# Substitutions in a minibinder against a Trichococcus acyl-CoA N-acyltransferase

An arginine stands out in a glycine-rich loop of our target, an acyl-CoA N-acyltransferase from Trichococcus. This loop and the nearby helices form the site, which a 91-residue minibinder meets with four strands and some loop residues.

Target sequence: MNFDSVELRFYKNDENENLICEITYSFSDSSMIIIDRTFVNDDYRGQGIAAKLVKRVAEMAREENKKIIPRCPFPKGILERNSSLYADVMC

Starting binder: MIKKLSIEELAKIIEELLFKKYSKKGKVKVKVTFNEKEGKVFFFSFKVTYESGKIEYAEASAEEKDNKYYFYAYPEGNSEIFYLQAEIDIN

This is the structural model for those sequences.
């Protein structure tokens, strides 16, 4: 069994290599993406970055014909509540 | 006559709904900022300023669906989520 999910993320650093934001995920099988965590640095809050991270995972899910299982409250809320936008990537 | 809400009107509705929810726990100021529209979903950030000077950032959305607007809030916090679910007919 291989437990290398740390490298599966979308993220951005500032010019001083401080993490601005990240969303981490793993693959359950050939058909599922599991969103594990979202993070936005306090200094960059209030700009809609967390929603953009979820959007990026949804774009990947569409490209790879996969569905998303969100495990944390923010991605879950975004994906489940905005069904006109994300129903195609949800189970 | 068909009446759609402007982004400014949507932000004001979200601000009023959030103020009602947060003011139950003390004096607050709520500021809502529009981030982007994606399809039929309008994404916002909000800032809650407490009387102590503490500031809390979070996100909200308004979804245009079935001739209605649905409003959601995605507050930050460990396991506590404040869902803002108000329905407004477009007409």
């Amino acid at each position: 069994m291989n437990f290398d999910s740390v490298e599966l993320r979308f993220y951005k650093n500032d010019e001083n290599e401080n993490l601005i934001c990240e969303i981490t995920y793993s693959f359950s099988d050939s058909s599922m993406i599991i969103i594990d965590r979202t993070f936005v640095n306090d200094d960059y809050r209030g700009q809609g970055i967390a929603a953009k991270l979820v959007k990026r995972v949804a774009e990947m899910a569409r490209e790879e014909n996969k569905k998303i299982i969100p495990r944390c409250p923010f991605p879950k809320g975004i994906l489940e509540r905005n069904s006109s936008l994300y129903a195609d990537v949800m189970c | 006559m068909i009446k759609k809400l402007s982004i400014e009107e949507l932000a004001k509705i979200i601000e009023e709904l959030l103020f009602k929810k947060y003011s139950k726990k003390g004096k607050v100021k709520v500021k809502v900022t529009f981030n982007e529209k994606e399809g039929k979903v309008f994404f916002f950030s909000f800032k809650v300023t407490y009387e102590s000077g503490k500031i809390e950032y979070a996100e909200a959305s308004a979804e245009e669906k079935d001739n209605k607007y649905y409003f959601y809030a995605y507050p930050e916090g460990n396991s506590e989520i404040f869902y803002l679910q108000a329905e407004i007919d477009i007409n």

Every structure and binding effect described here is predicted by computation, not measured. Each step alters the current lead, meaning the best design so far, and is judged against it.

## Step 1: E63H

Binder E63, on strand 3, rests against target N82 and hydrogen-bonds to S84 and the backbone of S83 and S84. With histidine here, the design is far less likely to bind, by the model. No reliable pose emerges, but histidine probably cannot replace a carboxylate that accepts several hydrogen bonds at once.

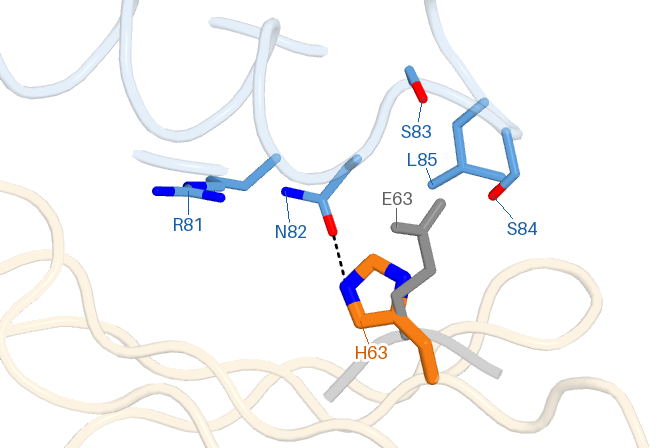
E63H near target N82, S83 and S84, with the old side chain gray, the new one orange and target residues blue. The close-ups each come from a single predicted structure, whose polar contacts are dashed; the text counts only contacts that most of the models share.

## Step 2: Y74K

On strand 4, binder Y74 lies against target F74, G77 and I78 and hydrogen-bonds to N82. The lysine variant is expected to be a much weaker binder. Its placement is uncertain; a flexible, charged chain presumably covers this nonpolar patch poorly.

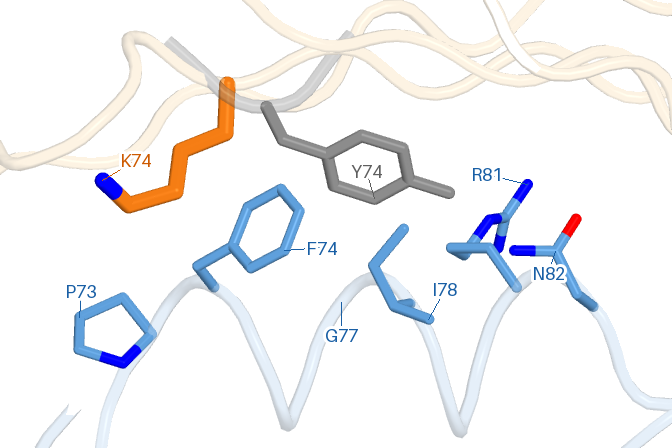
Y74K beside target F74, G77, I78 and N82.

## Step 3: Y57D, E63T and Y72W

Binder Y57 (strand 3) touches target R45 and G46, binder E63 bonds to target S83 and S84, and binder Y72 (strand 4) meets target R81. Together, the substitutions make binding less likely, by the model. D57 keeps only R45, W72 still meets R81, and T63 merely grazes R81 and N82. The hydrogen bonds from binder positions 61, 63 and 65 disappear, a plausible cause, though no substitution can be singled out.

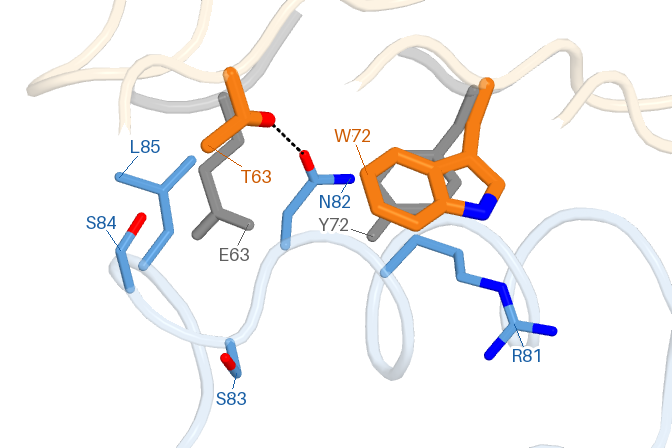
E63T and Y72W with target R81 through L85.

## Step 4: F43Y and S45Y

On strand 2, binder F43 contacts target A51, I78 and L85, while binder S45 hydrogen-bonds to the backbone of target G46 and G48. A far weaker binder is expected from this pair. The complex cannot be modelled with confidence, and either larger side chain might crowd the interface.

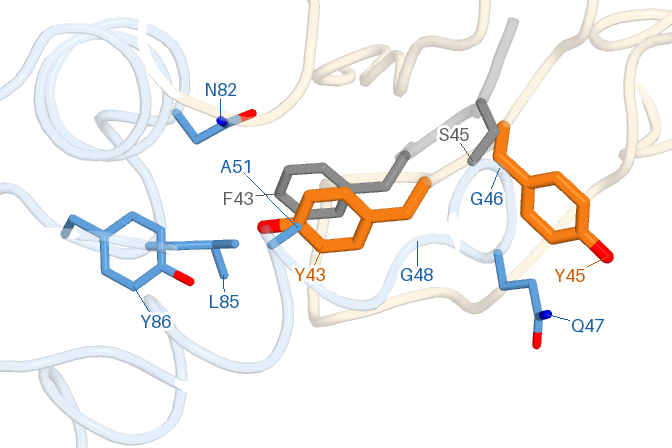
F43Y and S45Y facing target G46, G48, A51 and L85.

## Step 5: E76W

Binder E76, in a loop, forms a salt bridge with target R45. Tryptophan leaves the design about as likely to bind, by the model, and is not kept. It reaches target T38, F39, V40, R45 and F74, but the salt bridge and two hydrogen bonds to target S83 are lost. Gains and losses may cancel.

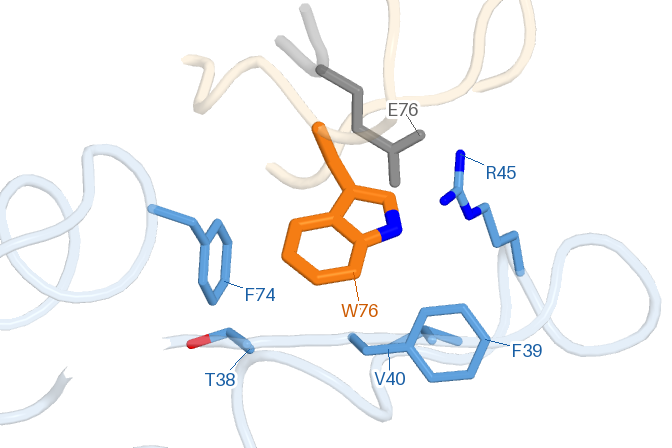
E76W among target T38, F39, V40, R45 and F74.

## Step 6: E59F

From strand 3, binder E59 touches target G48 and F74 and hydrogen-bonds to the backbone of A51. The variant is expected to be a weaker binder. Phenylalanine contacts target G48, A50 and F74, but this packing apparently does not repay the lost hydrogen bond.

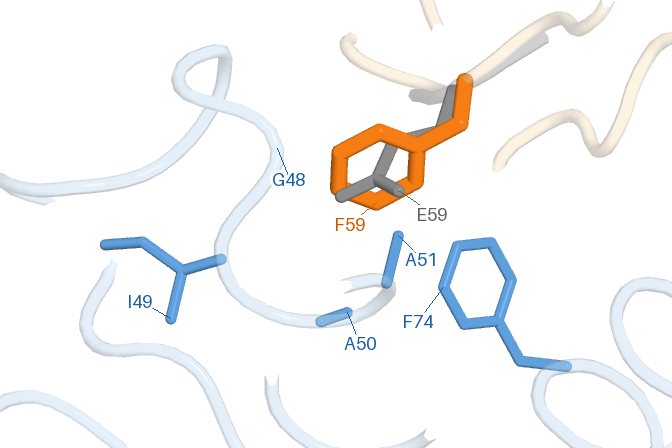
E59F near target G48, A50, A51 and F74.

## Step 7: E59F and Y72F

The same substitution now comes with removal of the hydroxyl from binder Y72, the neighbor of target R81. By the model, this design is less likely to bind than the current lead, still the starting sequence. Without a dependable pose, the missing E59 carboxylate is only a suspect.

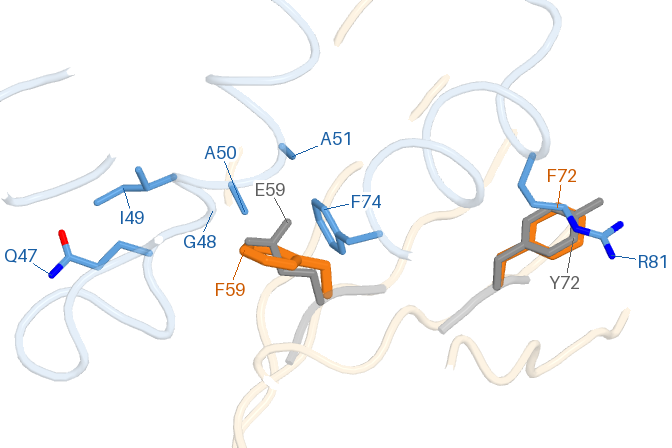
E59F and Y72F with target G48, A51, F74 and R81.

## Step 8: I2K, E38Y and E76L

Binder I2, in a loop, has no lasting target contact. Binder E38, on strand 1, touches target L85 and pairs with K55, while binder E76 pairs with target R45. The combination is expected to be a stronger binder and becomes the current lead.

Y38 lies against target K55, L85 and Y86, L76 meets target R45 and F74, and K2 remains without a steady partner. Added nonpolar contact may outweigh two lost salt bridges, but the credit belongs to the set.

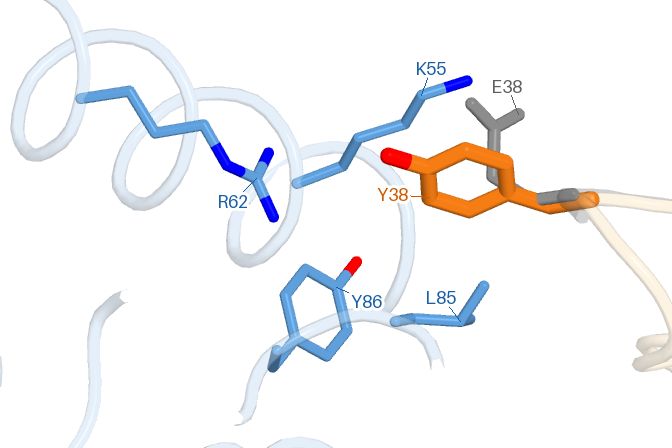
E38Y beside target K55, L85 and Y86.

## Step 9: F43H

In the current lead, binder F43 touches target A51 and L85. Histidine makes binding about equally likely, by the model, so phenylalanine stays. H43 retains only A51, but binder T33 and F34 gain contacts with target G46 and Q47, which may compensate.

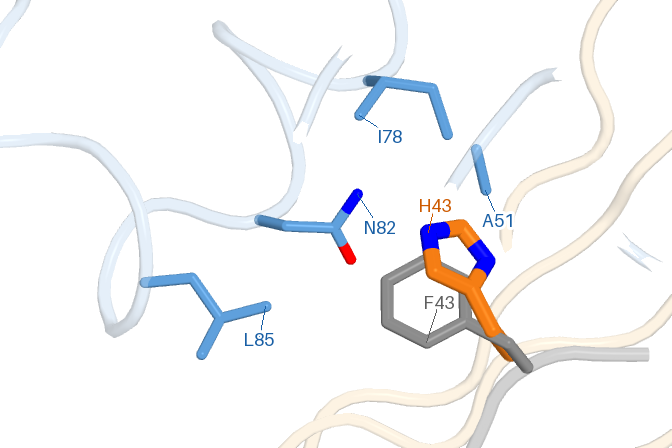
F43H with target A51, I78, N82 and L85.

## Step 10: P75F

Binder P75, in a loop, only brushes target F74. With phenylalanine, the design is more likely to bind, by the model, and takes over as the current lead. F75 makes equally scant contact, so direct packing does not explain the gain. Replacing proline may let the sheet settle differently: binder T33 now bonds to the backbone of target G46, and binder F34 meets target Q47 and G48.

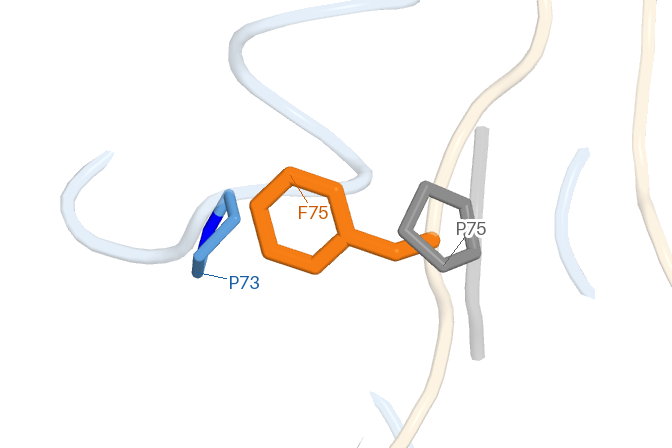
P75F near target P73.

## Step 11: Y38K

Binder Y38 rests on target K55 and L85. Lysine here is expected to give a far weaker binder. No trustworthy pose is found, but repulsion from K55 would explain why glutamate and tyrosine are accepted and lysine is not.

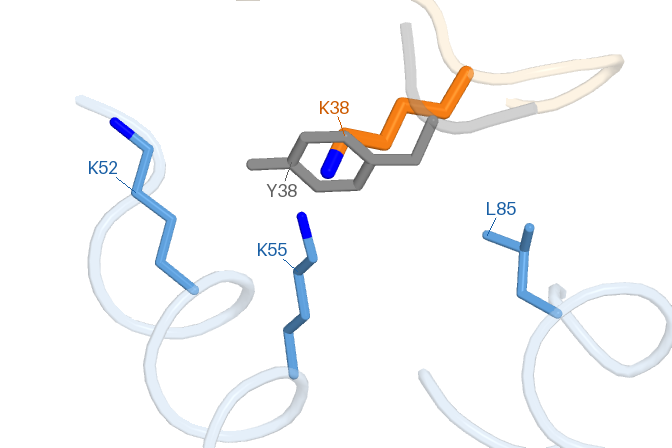
Y38K facing target K52, K55 and L85.

## Step 12: F34Y and Y57W

Binder F34, on strand 1, covers target Q47, G48 and K52, and binder Y57 covers target R45 and G46. Expected binding strength is essentially unchanged, and the current lead stays. Both new rings keep those partners, suggesting some freedom among aromatics, although binder E36 loses its salt bridge to target K52.

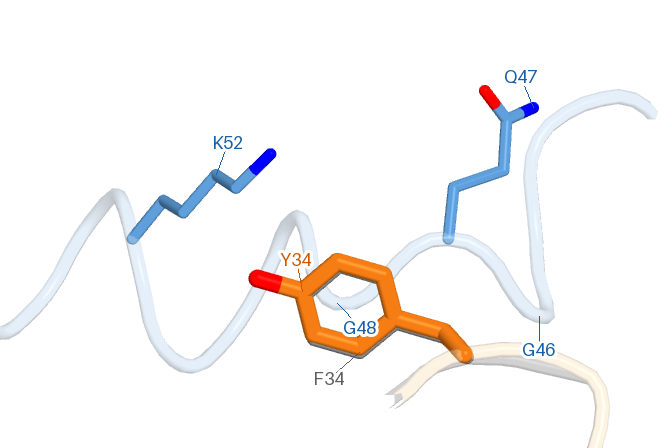
F34Y alongside target G46, Q47, G48 and K52.

## Step 13: F43Y

Binder F43 now sits among target A51, I78, N82 and L85. Adding a hydroxyl makes the design less likely to bind, by the model. Y43 keeps all but N82 and even hydrogen-bonds to target Y86, so the contacts offer no clear explanation. Since the smaller, polar histidine is tolerated, length may matter more than polarity.

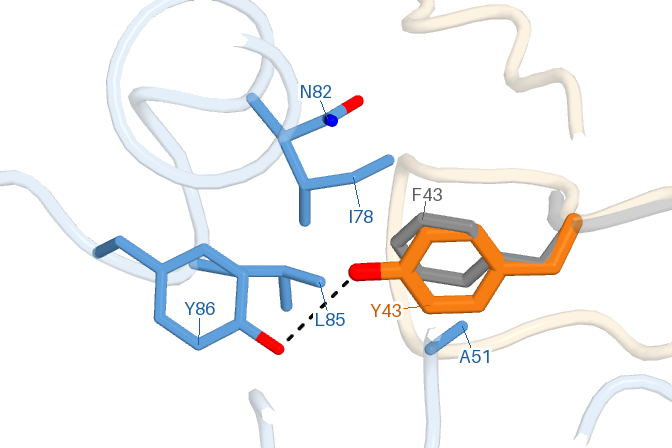
F43Y among target A51, I78, L85 and Y86.

## Step 14: E36Q, S45H and Y74V

Binder E36, on strand 1, pairs with target K52. Binder S45 bonds to the backbone of target G48, and binder Y74 covers target F74, G77 and I78. This variant is expected to be a much weaker binder, and it has no reliable pose. Lost charge, crowding at the loop and the missing ring could each contribute.

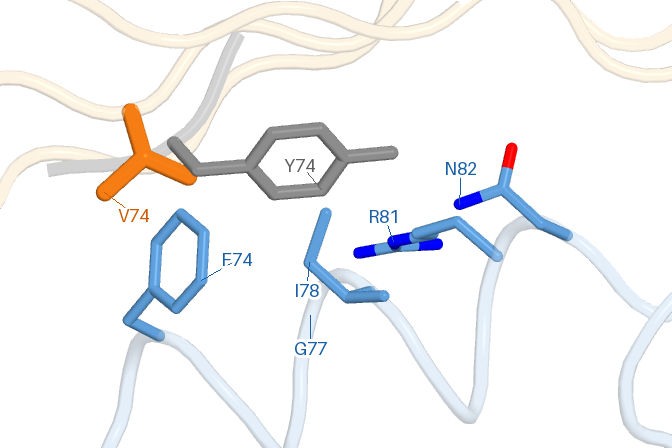
Y74V, with the variant laid onto the earlier design's pose, near target F74, G77, I78 and N82.

## Step 15: Y38E and F71A

Binder Y38 touches target K55 and L85, while binder F71, on strand 4, has no consistent target contact. The pair makes binding more likely, by the model, and is carried forward. E38 keeps both neighbors and restores the salt bridge to K55, although hydrogen bonds to target N82 and S83 are lost elsewhere. Charge pairing may help, or A71, which also lacks a steady target partner, may act through the fold.

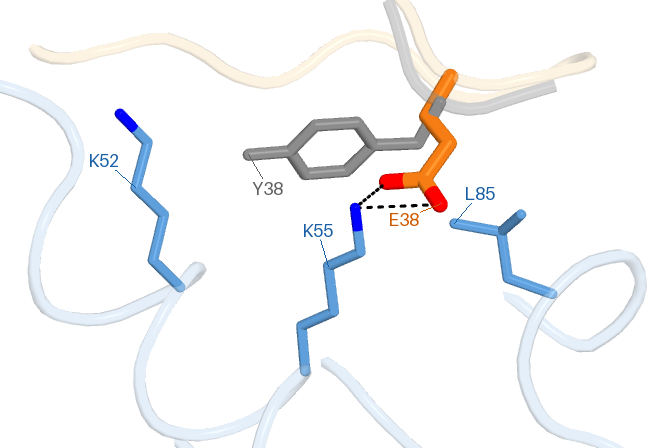
Y38E beside target K52, K55 and L85.

## Step 16: V41I

On strand 2, binder V41 fits against target N82 and L85. One extra carbon gives what is expected to be a far weaker binder. I41 keeps both neighbors, but binder E63 loses its contact with N82 and its bonds to the backbone of target S83 and S84. The larger side chain may wedge the surfaces apart.

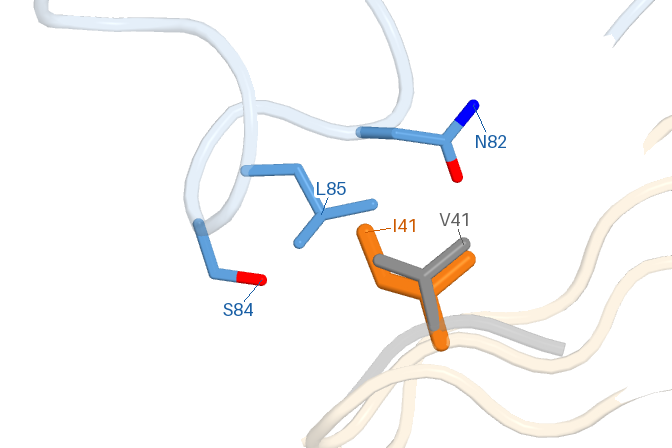
V41I with target N82, S84 and L85.

## The design with I2K, F71A, P75F and E76L

The best design overall comes from step 15. It carries these four substitutions, with position 38 back at glutamate. By the model, it is far more likely to bind than the start, and its interface is predicted with confidence.

Final binder: MKKKLSIEELAKIIEELLFKKYSKKGKVKVKVTFNEKEGKVFFFSFKVTYESGKIEYAEASAEEKDNKYYAYAYFLGNSEIFYLQAEIDIN

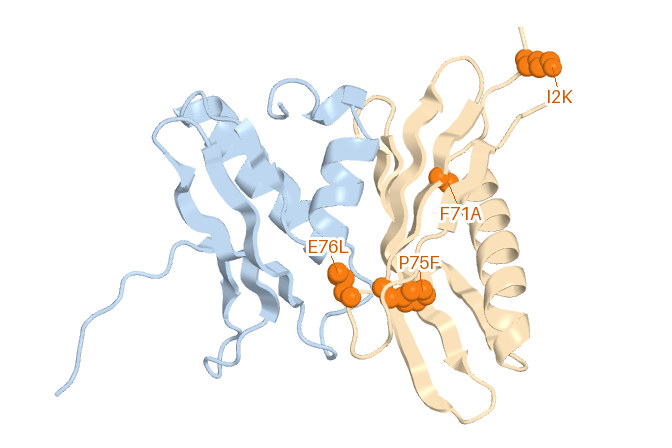
The whole final complex, with the target pale blue, the binder pale orange and side chains that differ from the start as orange spheres.

## What this target wants from a binder

Against the target's helices, the predictions favor closely fitted side chains: valine at binder position 41, a ring no longer than phenylalanine at 43, and tyrosine at 74. They also favor glutamate at 63, bonding to target S83 and S84, and at 59. Position 38 accepts glutamate or tyrosine beside target K55.

Along the target loop from R45 to G48, the favored design places small hydrogen-bonding residues at binder positions 33 and 45, aromatics at 34 and 57, and leucine at 76, though these choices are not tested singly. Phenylalanine is preferred to proline at 75, despite little direct contact.

The predictions argue against lysine at binder positions 38 and 74, extra bulk at 41 and 43, and trading the glutamates at 59 and 63 for rings.